Mutations in a nanobody designed against the F-box protein At1g48060

Target, Arabidopsis thaliana F-box protein At1g48060: MKPQEEEEKNENMARKRSKSSSSLSIPLDIATDIFLRLPAKSVVRFSCVAKHWSSITTAPYFTNSFETRPNLLFFFKEADRFFVVTVPKPNRRPNESVSHTSSQILDSYQTPYPKHSCFTIKTESVHGLICFQRGTKPIVWNPTMRKFKPLRKPDKSWESLTVFLGYDPLERTHKVVAMPCDKASDECRILTLGSADQESWRTVKTNYKHHPSRGNRKNNYGPCRCINGVLYYLAEIDRHRLIGKFAFLGHSNVKNSLPMWVLEGEKKGEWSTYNFLPLSHYDRRLEFHFKLIGITNDGELIYVPNTVFKTFEVIYIDPIRKTFSLVKYEGVADKGFRQRNGLGEDKPLRGIQYSPNHVETLLSL

Starting binder, a nanobody (VHH): DVQLVESGGGLVQPGGSLRLSCVASGFTFSSYSMGWVRQAPGKGLEWVSDISYSGDTGYADSVKGRFAISRDNAKNTLYLQMNRLKPEDTAVYYCAAEIEITWSGYYEFDYAGQGTQVTVSS

Computed backbone of the complex, before any changes:
């Protein structure tokens, strides 16, 4: 009984192997599995090599199933060049409450900065996309695919606007939200990216008129840092998108705590305050050398250097697990990086923007 | 109350020297990167020089080799030694903490002073 069963299995396996080997290619379902586990830059390279691979990696099933880990993205402009660097989050399994490590960057590239353009405001990274403004024209950026997509102006009569970027997890689509910023308005425009029926702006009325913060001279048309107005207002415009938690990291003079404001659940206007220890609790010498730029999806505080001269170090603090990690990233800001990129060696890097929680996406713009 | 008070500006002939000082109060000076920006008549702000909390220095190309930035953390004072001054150096010079240029080309600071006038003319 056993020898016959083993012989039948061997014959069946031989026939399957013979069919596979005669095709000179990996079966489609296996290739798809392999590609779904690769870094995005590898997937892009394979799709450029063979038409067969390109058809796999551009299919909707693949792009919707492609998952990546959150990273820290940072970028800056120098002259007419646009520099992009991606660095990995530290290993999430430190055995010690304090660690100092070195890490390599994941990727870096440069691209021509669009000529005659001045990007004034960016959104945070939302499901792998970032939105900029060039005057009153929104521009969507996919850093993974290295593509910019200009959008139609939301309204030809608007002389100024603010842009927000959101993601609808039910529709699995990005939405761009624009509103005028020269006057309080109860109107906004919403555009859904990747819609098959042409990407167009629709008008949405809100229940509120908003004014810019009184006495604020800063350009606060950037990411959603105005919590009551932006996060709440964005939720007001699209009521189906109030699911989840929003957080604003406070700037506080209190030495023993650093407040974080979190918009709870689906209820409007309810905020919780969470206090966590300032950077000085972990190391007094670092208190004013680093600035808080955000929080990871896992609840870790991210601190970056106030000034980036010759080294690039990032601090990750988990206030719940009480861990402190300092990571020195090799291959950025140093002499080699500056020489390869034609950057000055005796100046700090300028105009650095940071996007925590950046995921790679293969979404075609 | 944070204050940055610049001094040492004035009128000087081309080729001359000036030393600017900036006295800081109301914050832990030794923990901040400090620097100088300037604004020439009818022009925007221009970064001149920075010194980090750890003493690393940086200079704009237009002033490299002529200007020297330094700090005295015991006196909460930032200095800019300006040598071989040119008419193009005429500007209001501002002391600032944590100078950063935004993507839109604006400068942002944690703190900035009121400025001191430097005039280079014959």
């Amino acid at each position: 009984m056993k020898p016959q069963e083993e012989e039948e299995k061997n014959e069946n396996m031989a026939r399957k192997r013979s069919k596979s080997s005669s095709s000179l290619s990996i079966p489609l379902d296996i290739a798809t599995d392999i590609f779904l586990r690769l870094p995005a830059k590898s997937v892009v390279r394979f799709s450029c090599v063979a038409k067969h691979w390109s058809s796999i990696t551009t299919a909707p099933y693949f792009t919707n199933s492609f998952e990546t880990r959150p990273n820290l993205l940072f970028f800056f402009k120098e002259a007419d060049r646009f520099f992009v660097v991606t660095v990995p989050k530290p290993n999430r399994r430190p055995n010690e409450s304090v660690s100092h490590t070195s890490s390599q960057i994941l990727d870096s590239y440069q691209t021509p900065y669009p000529k005659h353009s001045c990007f004034t405001i960016k959104t945070e990274s939302v499901h792998g996309l970032i939105c900029f403004q060039r005057g009153t024209k929104p521009i969507v950026w996919n850093p993974t695919m290295r593509k910019f997509k200009p959008l139609r102006k939301p309204d030809k009569s608007w002389e100024s606007l603010t842009v927000f970027l959101g993601y609808d997890p039910l529709e699995r689509t990005h939405k761009v939200v624009a509103m005028p910023c020269d006057k309080a308005s109860d109107e906004c425009r919403i555009l859904t990216l990747g819609s098959a029926d042409q990407e167009s702006w629709r008008t949405v009325k809100t229940n509120y008129k908003h004014h810019p913060s009184r006495g604020n001279r800063k350009n606060n048309y950037g990411p959603c840092r105005c919590i009551n107005g932006v996060l709440y207002y964005l939720a007001e415009i699209d009521r189906h998108r109030l699911i989840g938690k929003f957080a604003f990291l406070g700037h506080s003079n209190v030495k023993n705590s650093l407040p974080m404001w979190v918009l709870e659940g689906e209820k409007k206007g309810e905020w919780s305050t969470y206090n966590f220890l300032p950077l000085s609790h972990y190391d007094r010498r670092l208190e004013f050398h680093f600035k808080l730029i955000g929080i990871t999806n896992d609840g870790e505080l991210i601190y970056v250097p106030n000034t980036v001269f010759k080294t690039f170090e990032v601090i990750y603090i988990d206030p719940i697990r009480k861990t402190f990690s300092l990571v020195k990233y090799e291959g950025v800001a140093d002499k080699g990086f500056r020489q390869r990129n034609g950057l000055g060696e005796d100046k700090p890097l300028r105009g650095i923007q940071y996007s925590p929680n950046h995921v790679e996406t293969l979404l075609s713009l | 109350d944070v204050q940055l008070v610049e001094s040492g500006g004035g009128l000087v002939q081309p080729g001359g020297s000036l030393r600017l000082s900036c006295v800081a109060s109301g914050f832990t000076f030794s923990s901040y990167s400090m620097g100088w920006v300037r604004q020439a008549p009818g022009k925007g702000l221009e970064w001149v020089s920075d010194i980090s909390y750890s003493g690393d220095t940086g200079y704009a190309d237009s002033v490299k080799g002529r200007f020297a930035i330094s700090r005295d953390n015991a006196k909460n004072t930032l200095y800019l030694q300006m040598n071989r001054l040119k008419p193009e150096d005429t500007a209001v010079y501002y002391c600032a903490a944590e100078i950063e240029i935004t993507w839109s080309g604006y400068y942002e600071f944690d703190y900035a002073g009121q400025g001191t006038q430097v005039t280079v003319s014959s």

The site on the target includes strand residues F75, F76, K77, F82, E313 and Q353, helical residues between R284 and H289, and loops bearing F119, N306, T307, F309, D346 and R350. It thus mixes aromatic surfaces with polar and charged groups. Both chains are numbered sequentially, without an antibody numbering scheme, and all mutations are in the binder.

All structures and outcomes are computed, not measured, and real binding may differ. The starting design, which is the first running best, cannot be placed reliably on the target.

Trial 1. Y53→S/T57→V, in CDR2, leaves predicted binding unchanged. The pair removes an aromatic ring and replaces the threonine hydroxyl with a methyl group. The binder still has no dependable position from which to read contacts, and neither mutation is kept.

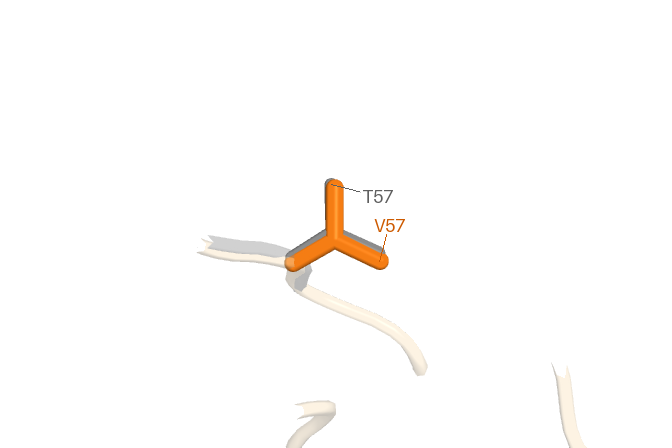
T57→V, with the old binder overlaid on the new pose and no target residue near enough to draw; close-ups show old side chains in gray, new ones in orange and target residues in blue. These views use one predicted model apiece and draw its polar contacts as dashes; some don't hold up in repeat predictions, and the text doesn't count them.

Trial 2. Y32→I/E98→Y is predicted to be neutral. CDR1 loses an aromatic ring while CDR3 gains one in place of an acid, but the placement is as uncertain as before. The starting design remains the running best.

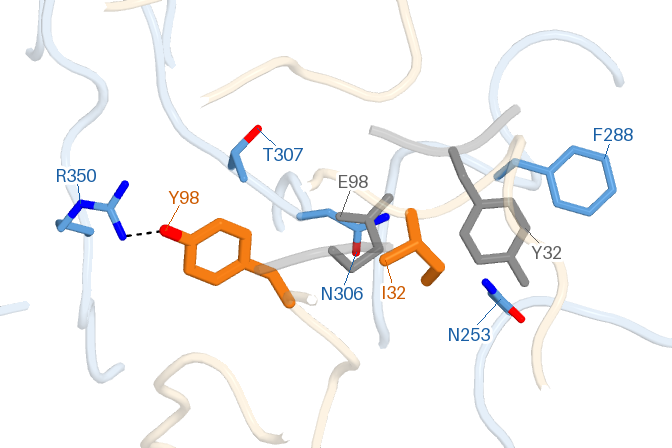
E98→Y and Y32→I, with target N253, F288, N306, T307 and R350.

Trial 3. For W103→F/Y106→E, both in CDR3, the predicted effect is positive. The binder now adopts a defined pose. Its F103 lies against target F75, F76, K77, F82, F119 and Q353, and hydrogen-bonds through its backbone to target K77. This phenylalanine-rich patch should suit a hydrophobic ring. Binder E106 makes no persistent contact, but the effects of the two mutations cannot be separated. Both are carried forward.

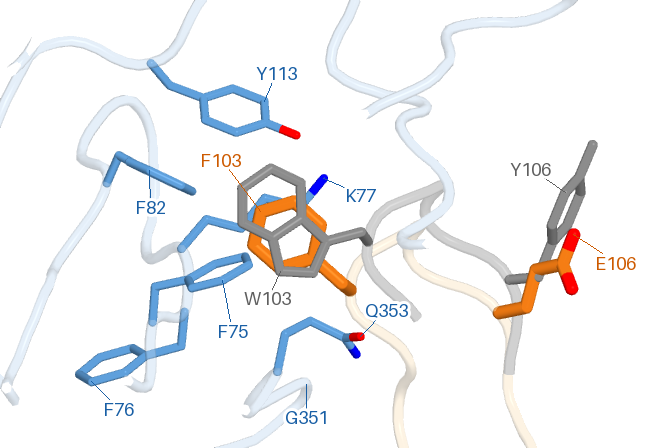
W103→F and Y106→E, with target residues including F75, F76, K77, F82 and Q353.

Trial 4. With G58→A/F103→W/G105→D, predicted binding is reduced, and the defined pose is lost. In the running best, binder G58 grazes target F309, D346 and P348, while G105 has no stable partner. Replacing two glycines may restrict the backbone, although the simultaneous enlargement of residue 103 leaves the cause open. The mutations are discarded.

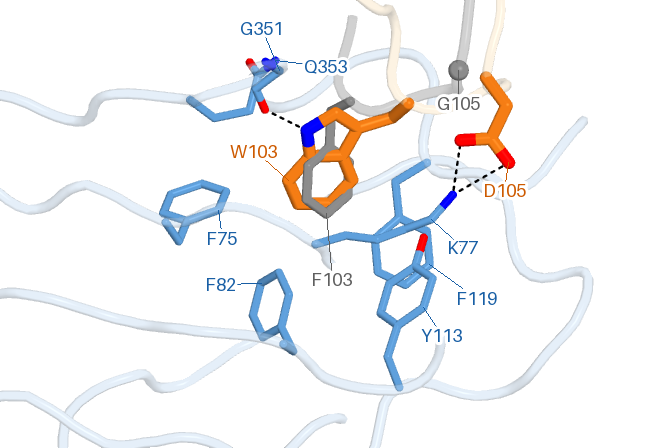
F103→W and G105→D, with target residues including F75, K77, F82 and F119.

Trial 5. I101→F/F103→W/G105→D is predicted to be deleterious. Before the change, binder I101 rests against target R350 and shares a backbone hydrogen bond with target G351. Afterward the binder has no reliable placement. A ring may fit poorly where the branched aliphatic chain sits, but this trial does not isolate that change. The trial 3 design is retained.

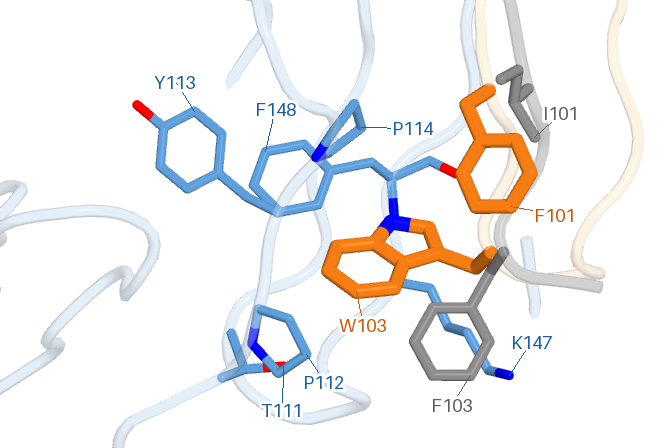
F103→W and I101→F, with the old binder overlaid on the new pose, beside target T111, P112, Y113, P114, K147 and F148.

Trial 6. The predicted effect of I101→Y/F103→W is negative. The pose again becomes uncertain, this time with binder G105 intact, so an aspartate there is not required for the loss. Either the aromatic residue at 101 or the tryptophan common to trials 4 to 6 could be responsible. The running best stays the same.

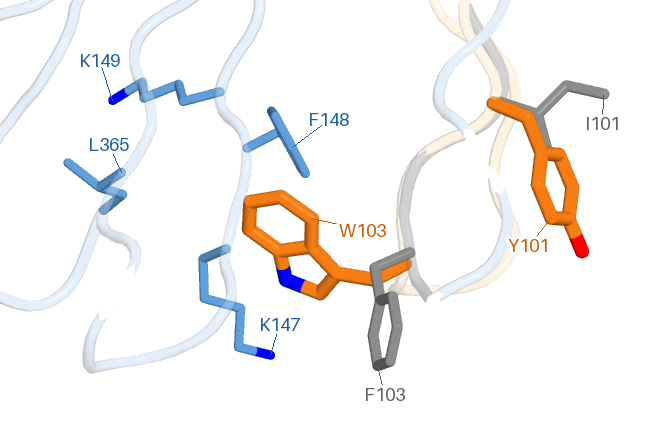
F103→W and I101→Y, with the old binder overlaid on the new pose, beside target K147, F148, K149 and L365.

Trial 7. With S54→R/F103→W/S104→E, predicted binding is improved. Binder S54 has no regular partner, whereas the longer, positively charged R54 forms a salt bridge with target E313. Binder W103 keeps the contacts of the phenylalanine and adds a hydrogen bond to the backbone of target F119, presumably through its indole NH. Residue 104 remains peripheral, brushing target T120 instead of K77. Elsewhere, the backbone of binder I99 gains a hydrogen bond to target T307 and binder E100 pairs with target K291, while binder E108 and D110 release target R217. Tryptophan is therefore acceptable at 103 in this setting, which suggests that its companion mutations contribute to the losses in trials 4 to 6. All three mutations are kept, with no one of them isolated as the cause.

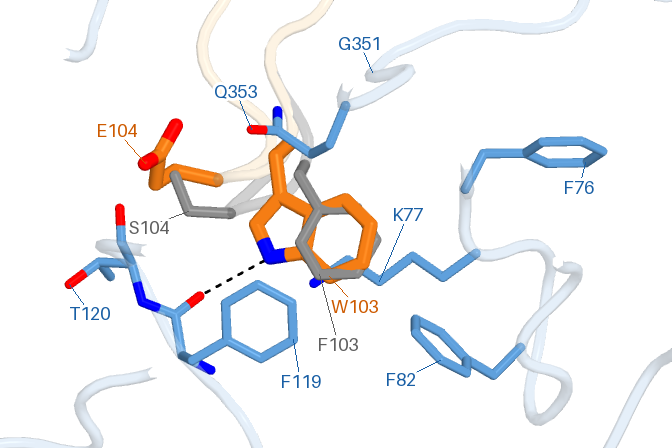
F103→W and S104→E, with target residues including F76, K77, F82, F119 and T120.

Trial 8. S33→Y/I101→T/W103→Y is predicted to be strongly deleterious, and no dependable pose remains. The set puts a bulky ring where binder S33 lightly meets target H289, places a smaller, more polar residue beside target R350, and replaces the indole in the aromatic patch with a phenol. Crowding or poorer hydrophobic contact could each play a part. The trial 7 design remains the running best.

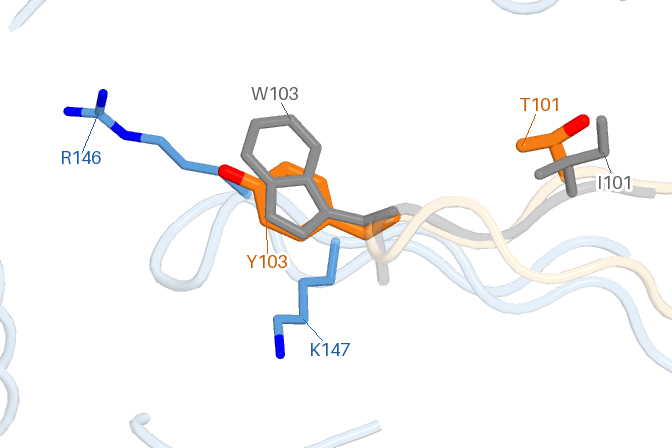
W103→Y and I101→T, with the old binder overlaid on the new pose, beside target R146 and K147.

Trial 9. W103→M alone leaves predicted binding essentially unchanged. Methionine still contacts target F75, F76, K77 and F119 and adds G351, but gives up F82, Q353 and the hydrogen bonds to K77 and F119. Among other shifts, target H289 bonds to binder S33 instead of S31 and E98, and binder E100 loses its salt bridge. A long, flexible hydrophobic chain appears able to stand in for the ring. With no clear gain, W103 is retained.

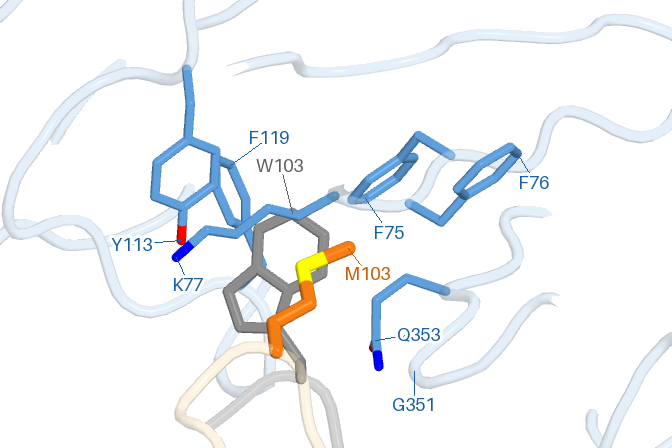
W103→M, with target residues including F75, F76, K77, F119 and G351.

Trial 10. E98→Q/Y107→W/E108→T is predicted to be beneficial. Binder E98 hydrogen-bonds to target H289 and N306, whereas Q98, whose amide can act as a donor, bonds to the backbone of target F288. The larger W107 reaches target R350, where Y107 has no lasting contact, and residue 108 loses a marginal contact with target K218. Binder D56 also meets target K310, and binder E100 trades its salt bridge to target K291 for a hydrogen bond to T307. An indole against arginine is a favorable pairing, though its share of the gain is unknown. All three mutations are carried forward.

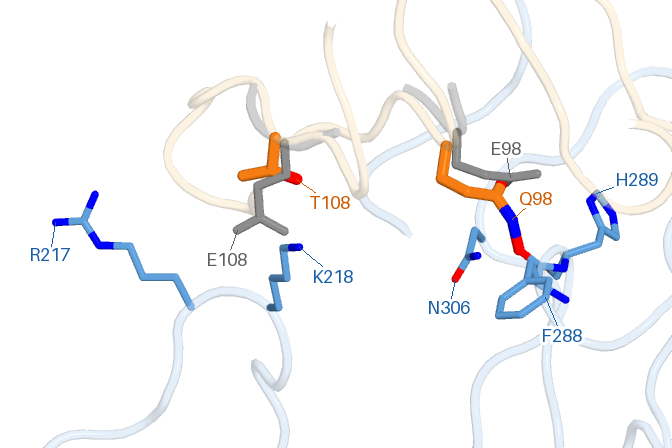
E98→Q and E108→T, with target R217, K218, F288, H289 and N306.

Trial 11. For W103→L, the predicted effect is negative. Leucine contacts only target F119 and Q353, losing F75, F76, K77, F82 and I121 along with the hydrogen bonds made by tryptophan. The bonds from binder I99 and E100 to target T307 also disappear. Since methionine is tolerated, the likely problem is the shorter, branched shape of leucine more than its lack of a ring. W103 stays.

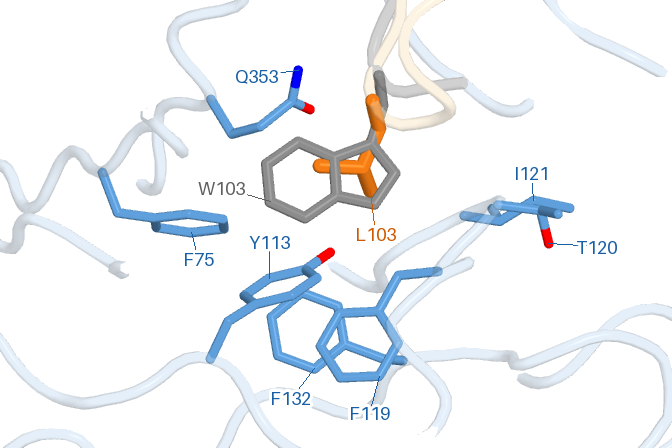
W103→L, with target residues including F75, F119, I121 and Q353.

Trial 12. S30→D/S31→T/T108→Q improves predicted binding. Binder residues 30 and 108 have no consistent partner before or after. In CDR1, S31 rests against target R285, whereas T31 only skims R284, R285 and F288. The links from binder D56 to target K310 and from binder E100 to target T307 are lost. The contacts do not explain the gain. This design becomes the running best.

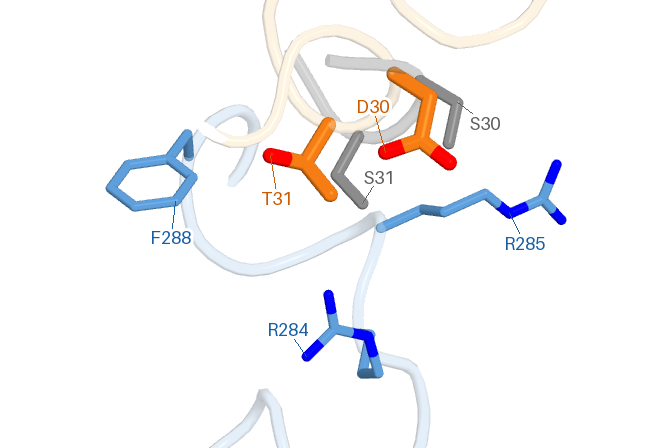
S31→T and S30→D, with target R284, R285 and F288.

Trial 13. Y32→L/W107→Y is predicted to be roughly neutral. Leucine preserves the contact of binder residue 32 with target F288. Target R350 loses contact with binder residues 107 and 47, and binder R54 loses a hydrogen bond to target T311. New hydrogen bonds, from the binder's T31 backbone to target H289 and from its E100 to target T307, may compensate. The W107 contact thus seems dispensable, but neither mutation is adopted.

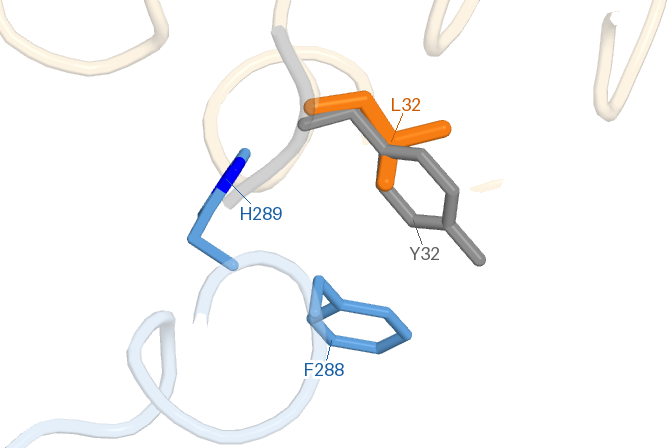
Y32→L, with target F288 and H289.

Trial 14. After T57→K/E106→Q, predicted binding is about the same. Binder K57 grazes target F309, as threonine does, and approaches target D346 without forming a salt bridge. Residue 106 stays unengaged in both forms. These charge changes probably lie too far toward the edge of the interface to matter, and they are not kept.

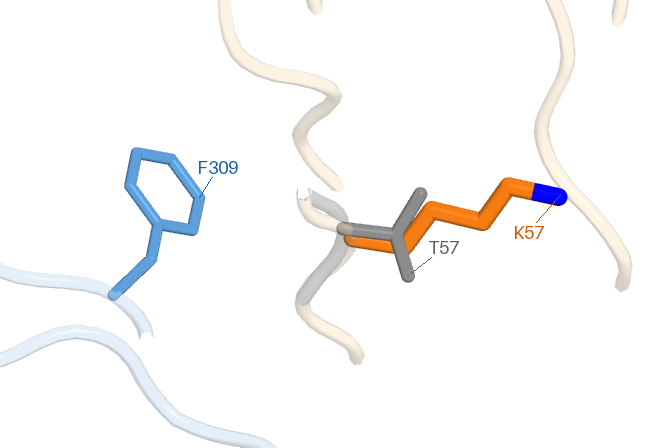
T57→K, with target F309.

The best design overall is that of trial 12. Its predicted binding is greatly improved over the start, and its interface is modelled with moderate confidence. It carries S30→D/S31→T/S54→R/E98→Q/S104→E/Y106→E/Y107→W/E108→Q, with the original tryptophan restored at 103.

Final sequence: DVQLVESGGGLVQPGGSLRLSCVASGFTFDTYSMGWVRQAPGKGLEWVSDISYRGDTGYADSVKGRFAISRDNAKNTLYLQMNRLKPEDTAVYYCAAQIEITWEGEWQFDYAGQGTQVTVSS

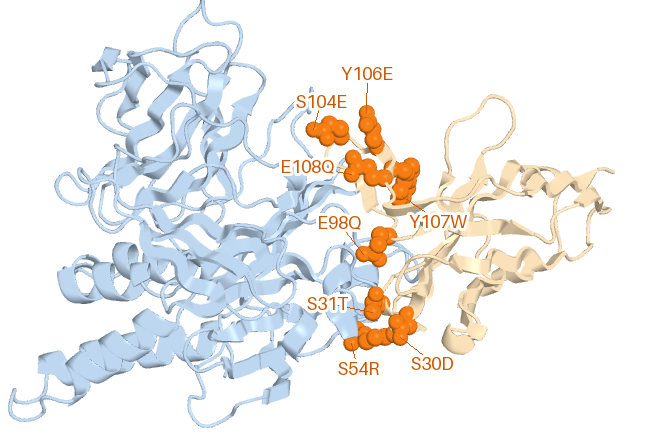
The final complex, with the target in pale blue, the binder in pale orange and side chains that differ from the start as orange spheres.

The predictions favor a binder whose CDR3 places a large hydrophobic residue at 103 against target F75, F76, K77 and F82. Tryptophan, phenylalanine and methionine each reach this patch. Target R350 is a second focus, met by aliphatic I101, aromatic W47 and W107, and acidic D50 of the binder. The binder's Y32 and Y53 cover the helical part of the site, where leucine also appears acceptable at 32, and its D50, S52 and D56 lie against target F309.

The favored polar contacts pair basic binder residues with target acids, R54 with E313 and K64 with D346, and add hydrogen bonds from binder Q98 to the target F288 backbone and from binder E100 to target N306. None of these is tested alone. The predictions argue most directly against leucine at 103. Aromatic residues or threonine at 101, tyrosine at 33 or 103, alanine at 58 and aspartate at 105 also warrant caution, although they are seen only in combination with other mutations.